Engineer: An aspartate sits on a helix in the middle of this site, on a bacterial DinB-like domain-containing protein.

The target is: MKTRVNFLRELLIQAYEGSRWHSFKAAIKGLTPDEALWRPPGGYRGFRWADGSILRIIFHLGADKIVQIATAFGEGAIDWTAMEHRFKAMGGDLEAALQIAQEGHEAALDALAPLSDDDLGVERPYWGGGRMSTGDLFLMLAEHDFYHAGQIQYIRGLYAAQKEASA

The starting nanobody, numbered sequentially like the target, is: QVQLQESGGGLVQAGGSLRLSCAGSGRMDEIKVMAWFRQAPGKEREFVSSISLTTGIKVYRDSVKGRFTIARDNAANAVYLQMNSLKPEDTAVYYCAAFNPRLNKEYWGQGTQVTVSS

Modelled complex:
């Protein structure tokens, strides 16, 4: 039985690229390297991985999926330090971040593909030391794409306002 | 249009090792995930391990972690399951499977018997 697995698969696709309005891909449509690097004035105070730019959000969105899948299903050999080193080695730019985002999306889809609905109840380790059900893990990964798409769209609105004020 | 052929099954004593192989043919360019499943007599088929052909990320059932290793041979369109420290409860027919999650397609091999004697 794969009814719940198929719903999660569709949700992951919708959150990453399928939703015209709310997906990650919708949020980055037409994004340039300059806009991706822009940091809202006043600085950023929040997550350690962030610096206020869209670039760091894109990298995080992809890297989080890779790390979570490796932790929950794999050998745990891919951690945040490894992803930061990899991003830097790839040039640390928009193209590198987008490639990591795509890899993260594919990692999530590929890990889900062989599972059945009965597998969704199995508890697995997640980043941060706790455990969660397999179903909750995939739900969280899809939610994470919508969440960050919202942040990206908001920063783009600030960028557009800043450019207009400077004209 | 994807055909999968398992090999490497057989009889082994507890604590021994076997290496299963799965060779794919046909439209393998559409395949994103290859996986191993097993089915013991009177039980439901269960997931054992998978590998993403796109990312290389490997997934394992908890009961086989540290004992089984899935690996890809890129040149041969093949995946392997190295099974070490085998236990009687590993006795099952092992099936190779292939998936394209975006197209929601899956393909199955015929299975190969693994028997672990105590």

How do they meet?

Analyst: Every structure and outcome here is computed, not measured. That aspartate, target D110, lies against binder V33 and S52. Binder F37, F47 and F99 gather around target P114, and CDR3 reaches target R9, E17 and K2. Each step mutates the baseline, the best design so far.

Engineer: What do P101S and L103D do in CDR3?

Analyst: The variant is expected to be a stronger binder, so both enter the baseline. Proline's backbone hydrogen bond to target R9 and its contact with A113 go, but serine stays against L109 and hydrogen bonds to D110. A hydroxyl suits that carboxylate, though the credit is shared with D103, which grazes R9 where leucine had no steady partner.

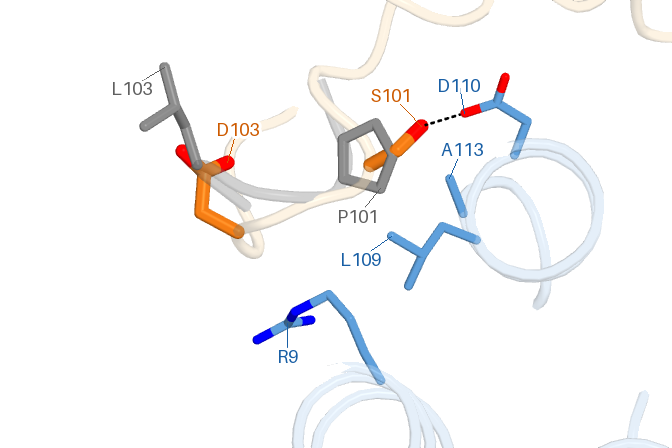
P101S and L103D near target R9, L109, D110 and A113, with old side chains gray, new ones orange and target residues blue. Here and below, any dashes link polar atoms that lie close in one sampled model; a bond that most other predictions lack is treated as absent in the text.

Engineer: And T55I with I57L, in CDR2?

Analyst: They are predicted to stabilize the complex, and both are kept. Position 55 trades target E103 for A107 while staying on E106, and L57 settles against target I69, which isoleucine only brushed. Better nonpolar packing plausibly outweighs the lost backbone hydrogen bond between binder Y60 and target F73.

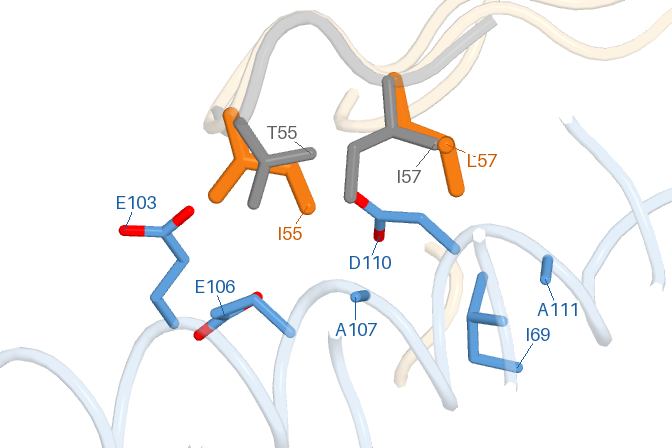
T55I and I57L beside target I69, E103, E106 and A107.

Engineer: How about T54A in CDR2 with R102S in CDR3?

Analyst: That pair ranks far worse. Position 54 loses its faint contact with target E106 and D110. Serine gains a backbone hydrogen bond to target R9 but gives up arginine's packing on L109. Shortening 102 may be the cost, but neither mutation is isolated.

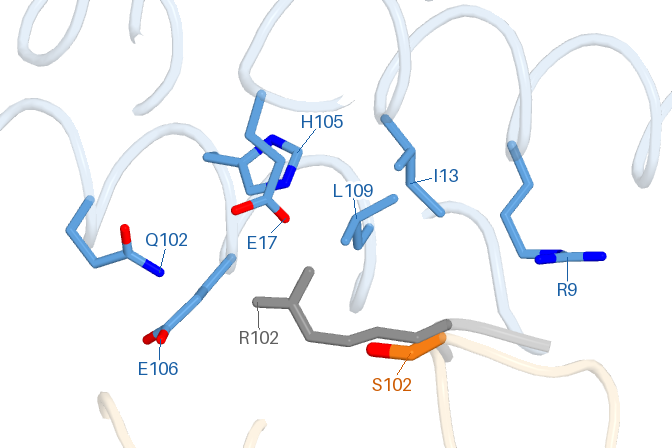
R102S among target R9, E17 and L109.

Engineer: What about S50D and I55N in CDR2, plus N104W in CDR3?

Analyst: They are predicted to be severely damaging, leaving no reliable pose to inspect. In the baseline, S50 skims target P114, I55 rests on E106 and A107, and N104 skims N6 and R9. Polar groups on nonpolar surfaces, or tryptophan's bulk, could be responsible.

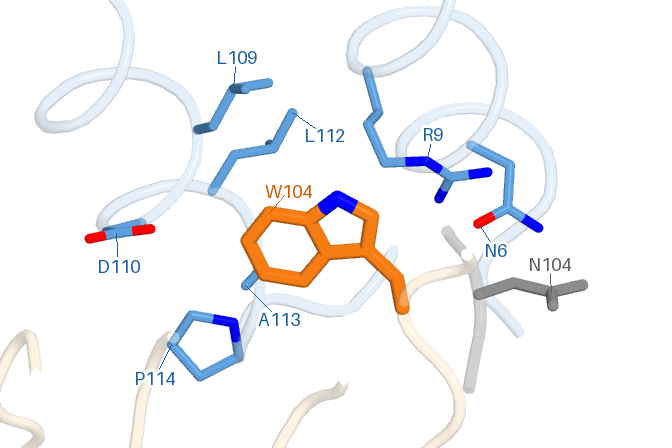
N104W, laid onto the earlier pose, near target N6, R9 and L109.

Engineer: Suppose the mutations are T54H and R102K.

Analyst: They are predicted to be tolerated, with no real gain, so the baseline stays. Histidine finds no steady partner. Lysine preserves the packing on target L109 and forms a salt bridge with E17, suggesting that either long, positive side chain fits there.

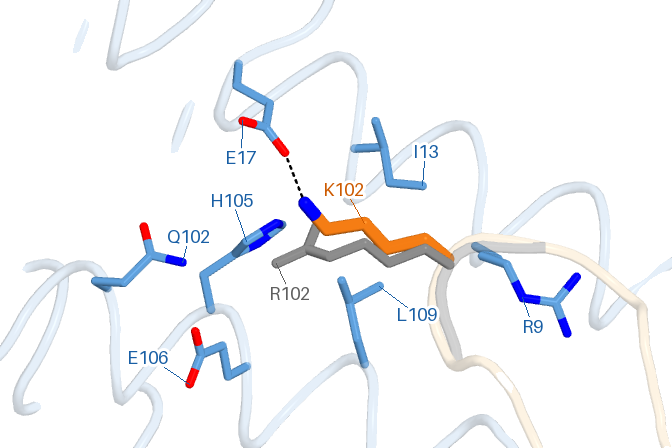
R102K with target E17 and L109.

Engineer: What happens with S50N and L57K in CDR2?

Analyst: Expect a much weaker binder; no dependable pose emerges. Lysine puts a charge where leucine met target I69, and asparagine enlarges the serine beside P114. Either could disturb that nonpolar surface.

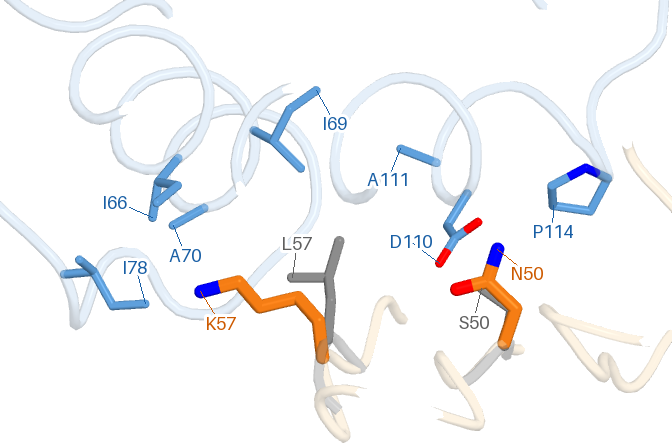
L57K and S50N, laid onto the earlier pose, near target I69 and P114.

Engineer: And S50F, with the binder's E106L in CDR3?

Analyst: This step is predicted to destabilize the complex greatly, and the pose is again uncertain. Leucine cannot keep binder E106's salt bridge to target K2, and phenylalanine may crowd P114. Every replacement of S50 so far is larger, hinting at limited room, though each comes with other mutations.

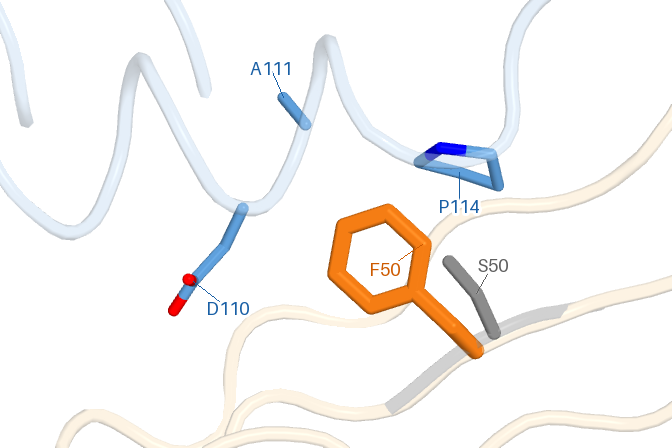
S50F near target D110, A111 and P114.

Engineer: How do D103G and N104D fare in CDR3?

Analyst: They rank much worse. The backbone hydrogen bond that D103 makes to target R9 in this baseline fades to glancing contacts, and position 104 drifts from N6 and R9. Binder R102 picks up target I13, but S101 loses its hold on L109 and D110. Glycine may loosen the loop that positions it.

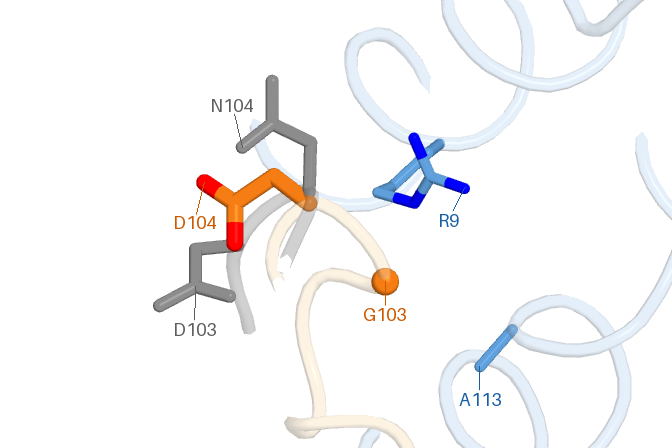
D103G and N104D near target R9 and A113, with the old binder laid onto the new pose.

Engineer: What about V33I in CDR1 with S101R?

Analyst: Binding is predicted to diminish sharply. Arginine forms a salt bridge with target D110, but the pose shifts: I33 hardly reaches D110, binder S52 loses its hydrogen bond to it, and F37 leaves target P114. The new charge pair seems not to repay that rearrangement.

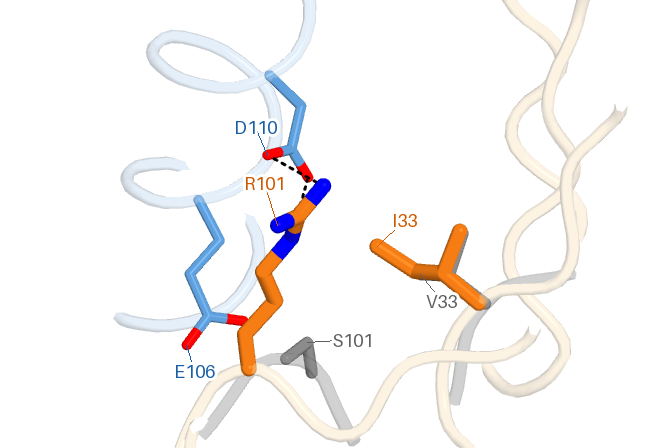
S101R and V33I near target E106 and D110, with the old binder laid onto the new pose.

Engineer: And S101K with N104Y?

Analyst: This too is expected to be a far weaker binder. Lysine holds neither target L109 nor D110. In a shifted pose, tyrosine takes over, lying on L109 and A113 and hydrogen bonding to D110. A long side chain at 101 may simply not fit where serine does.

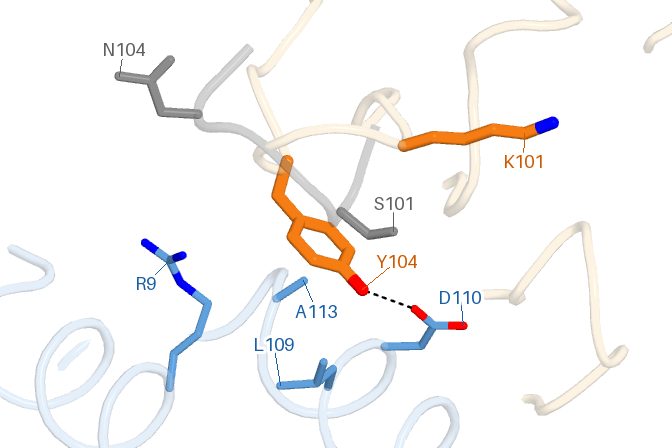
N104Y and S101K near target L109, D110 and A113, with the old binder laid onto the new pose.

Engineer: What comes of K32R in CDR1, with T54A and K58L in CDR2?

Analyst: They are predicted to boost binding, and all are carried forward. Lysine only grazed target D110, whereas arginine's broad guanidinium forms salt bridges with both D110 and target E106, a helical turn apart. A54 nestles against target E106 and A107, and its backbone hydrogen bonds to D110, while binder S52 loses its own bond there. L58, like the lysine, only brushes target F73 and G74. Binder I55 also reaches target I66 and I78, though L57 leaves I69. Arginine is the tempting explanation, but it isn't isolated. T54A also appeared in a much worse variant, so its companions evidently matter.

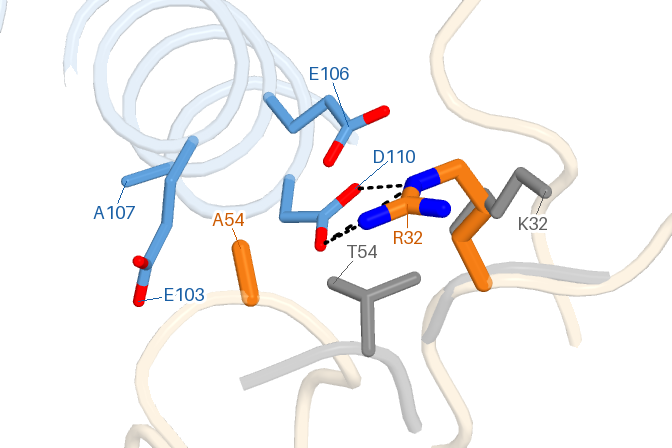
T54A and K32R beside target E106, A107 and D110, with the old binder laid onto the new pose.

Engineer: How about I55D and L57V?

Analyst: The prediction is that they badly destabilize the complex, with no trustworthy pose. I55 lay among target I66, I78, A107 and E103, where aspartate would face nonpolar groups and a like charge. Valine may also be too short to keep leucine's contact with target F73.

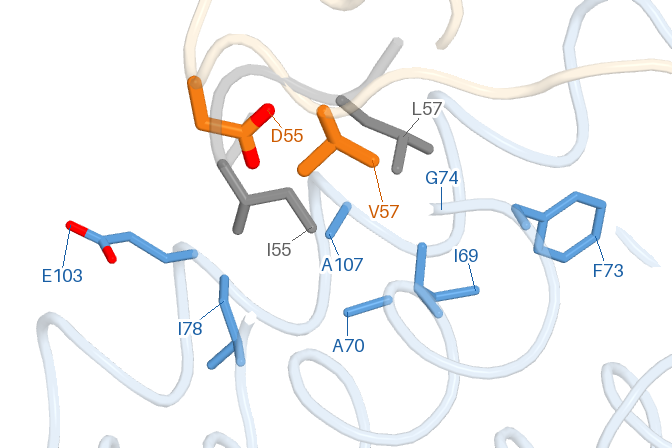
I55D and L57V near target F73, I78, E103 and A107.

Engineer: And R32N, S52V and D103T, one in each CDR?

Analyst: Together they rank far worse. Asparagine still touches target D110, but the salt bridges vanish. Valine lies on D110 as serine did, threonine loses the slight contact with target R9, and binder A54 loses its backbone bond. Removing positive charge beside the acidic helix is a likely contributor.

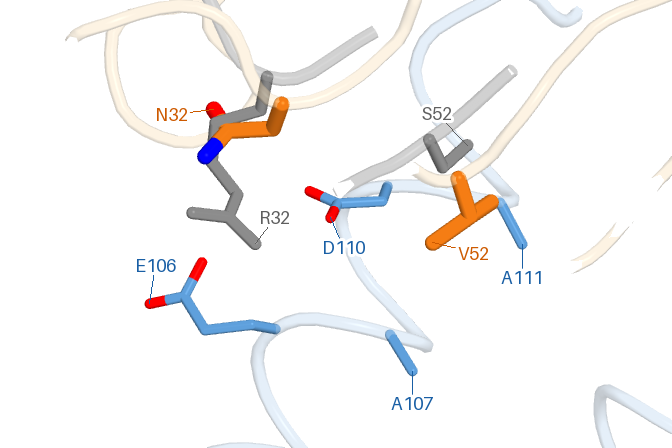
R32N and S52V near target E106 and D110.

Engineer: What do S52N and S101W do?

Analyst: They are predicted to be very damaging. Both hydrogen bond to target D110, and tryptophan spreads across target E106 and L109. Yet the pose moves, and binder R32, V33 and A54 each lose packing. As with arginine and lysine at 101, extra size may displace the neighbors.

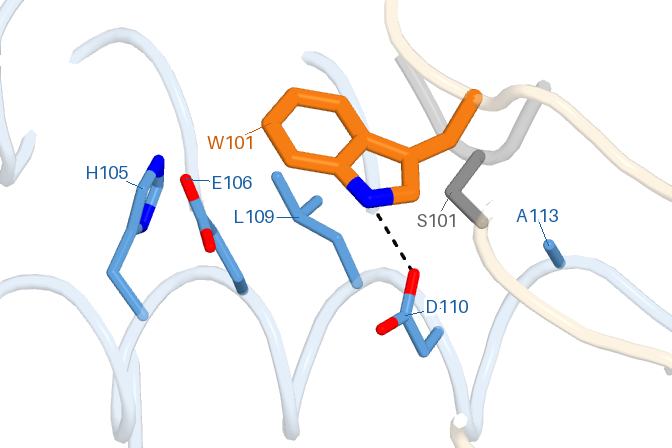
S101W against target E106, L109 and D110.

Engineer: What about R32G, with F99I and D103N in CDR3?

Analyst: A much weaker binder is expected. Glycine surrenders the salt bridges to target E106 and D110. I99 retains phenylalanine's partners, target A113 and P114, and N103 still skims R9, so suspicion falls mainly on the missing arginine.

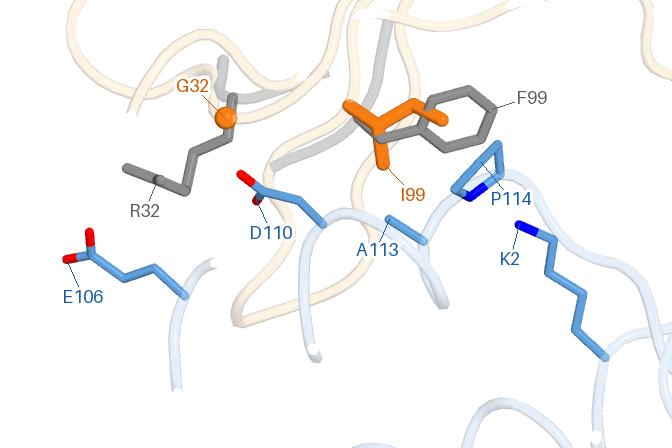
F99I and R32G near target E106, D110, A113 and P114.

Engineer: And V33I with A54S?

Analyst: They are predicted to diminish binding greatly. Isoleucine keeps target D110 and P114. Serine stays on target E106 and hydrogen bonds to D110, but loses A107, while binder I55 leaves target I78. Such modest contact changes don't explain so large a drop.

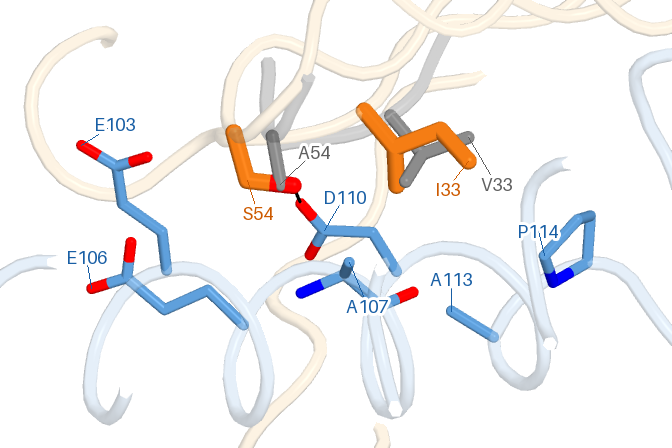
A54S and V33I near target E106, A107, D110 and P114.

Engineer: How does R32Y with S52K turn out?

Analyst: It ranks far worse and adopts a different pose. Tyrosine has no steady partner, so arginine's salt bridges are gone. Lysine pairs with target E106 and lies on E103 and A107, instead of serine's D110. Moving the positive charge apparently doesn't substitute for having it at 32.

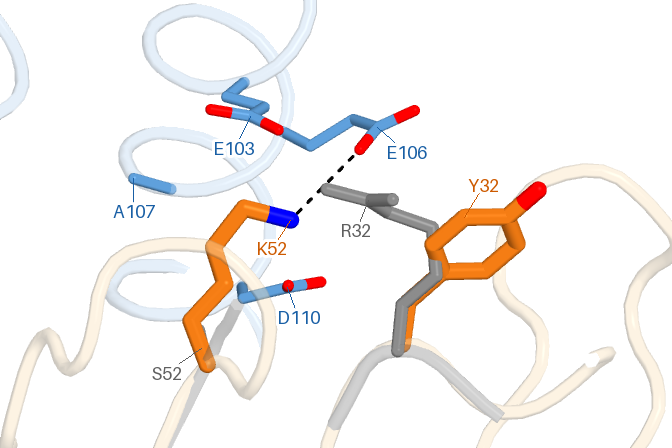
S52K and R32Y near target E103, E106, A107 and D110, with the old binder laid onto the new pose.

Engineer: Which design is best overall?

Analyst: The one carrying K32R, T54A, T55I, I57L, K58L, P101S and L103D. It ranks far better than the start, and its predicted interface is confident.

Its sequence is: QVQLQESGGGLVQAGGSLRLSCAGSGRMDEIRVMAWFRQAPGKEREFVSSISLAIGLLVYRDSVKGRFTIARDNAANAVYLQMNSLKPEDTAVYYCAAFNSRDNKEYWGQGTQVTVSS

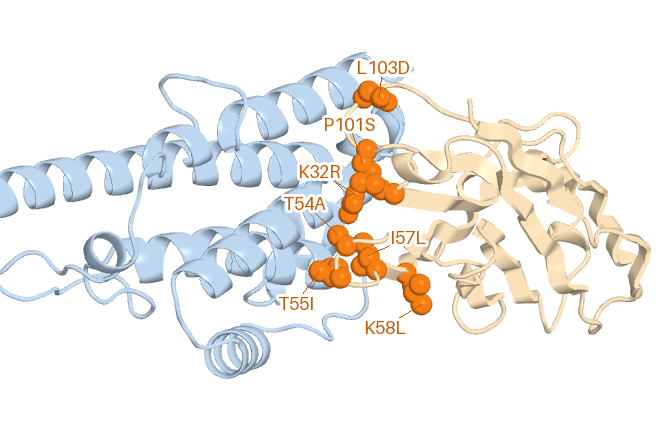
The whole final complex, target pale blue and binder pale orange, with side chains that differ from the start as orange spheres.

Engineer: So what does this target want from a binder?

Analyst: The predictions favor surrounding target D110 with an arginine at 32 that also reaches target E106, a small hydrogen-bonding serine at 101, and compact V33, S52 and A54. They favor nonpolar side chains at 55, 57 and 59 over target I66, I78 and F73, and at 99 against A113 and P114. At the rim, binder R102, E106 and K65 pair with target E17, K2 and E75 respectively, and lysine appears tolerated at 102.

They disfavor larger residues at 50, 52 or 101, polar or charged ones at 55 or 57, and losing R32 or D103, although each of those lessons rests on combined mutations. A new bond to target D110 seems worth little if the surrounding contacts must shift to make it.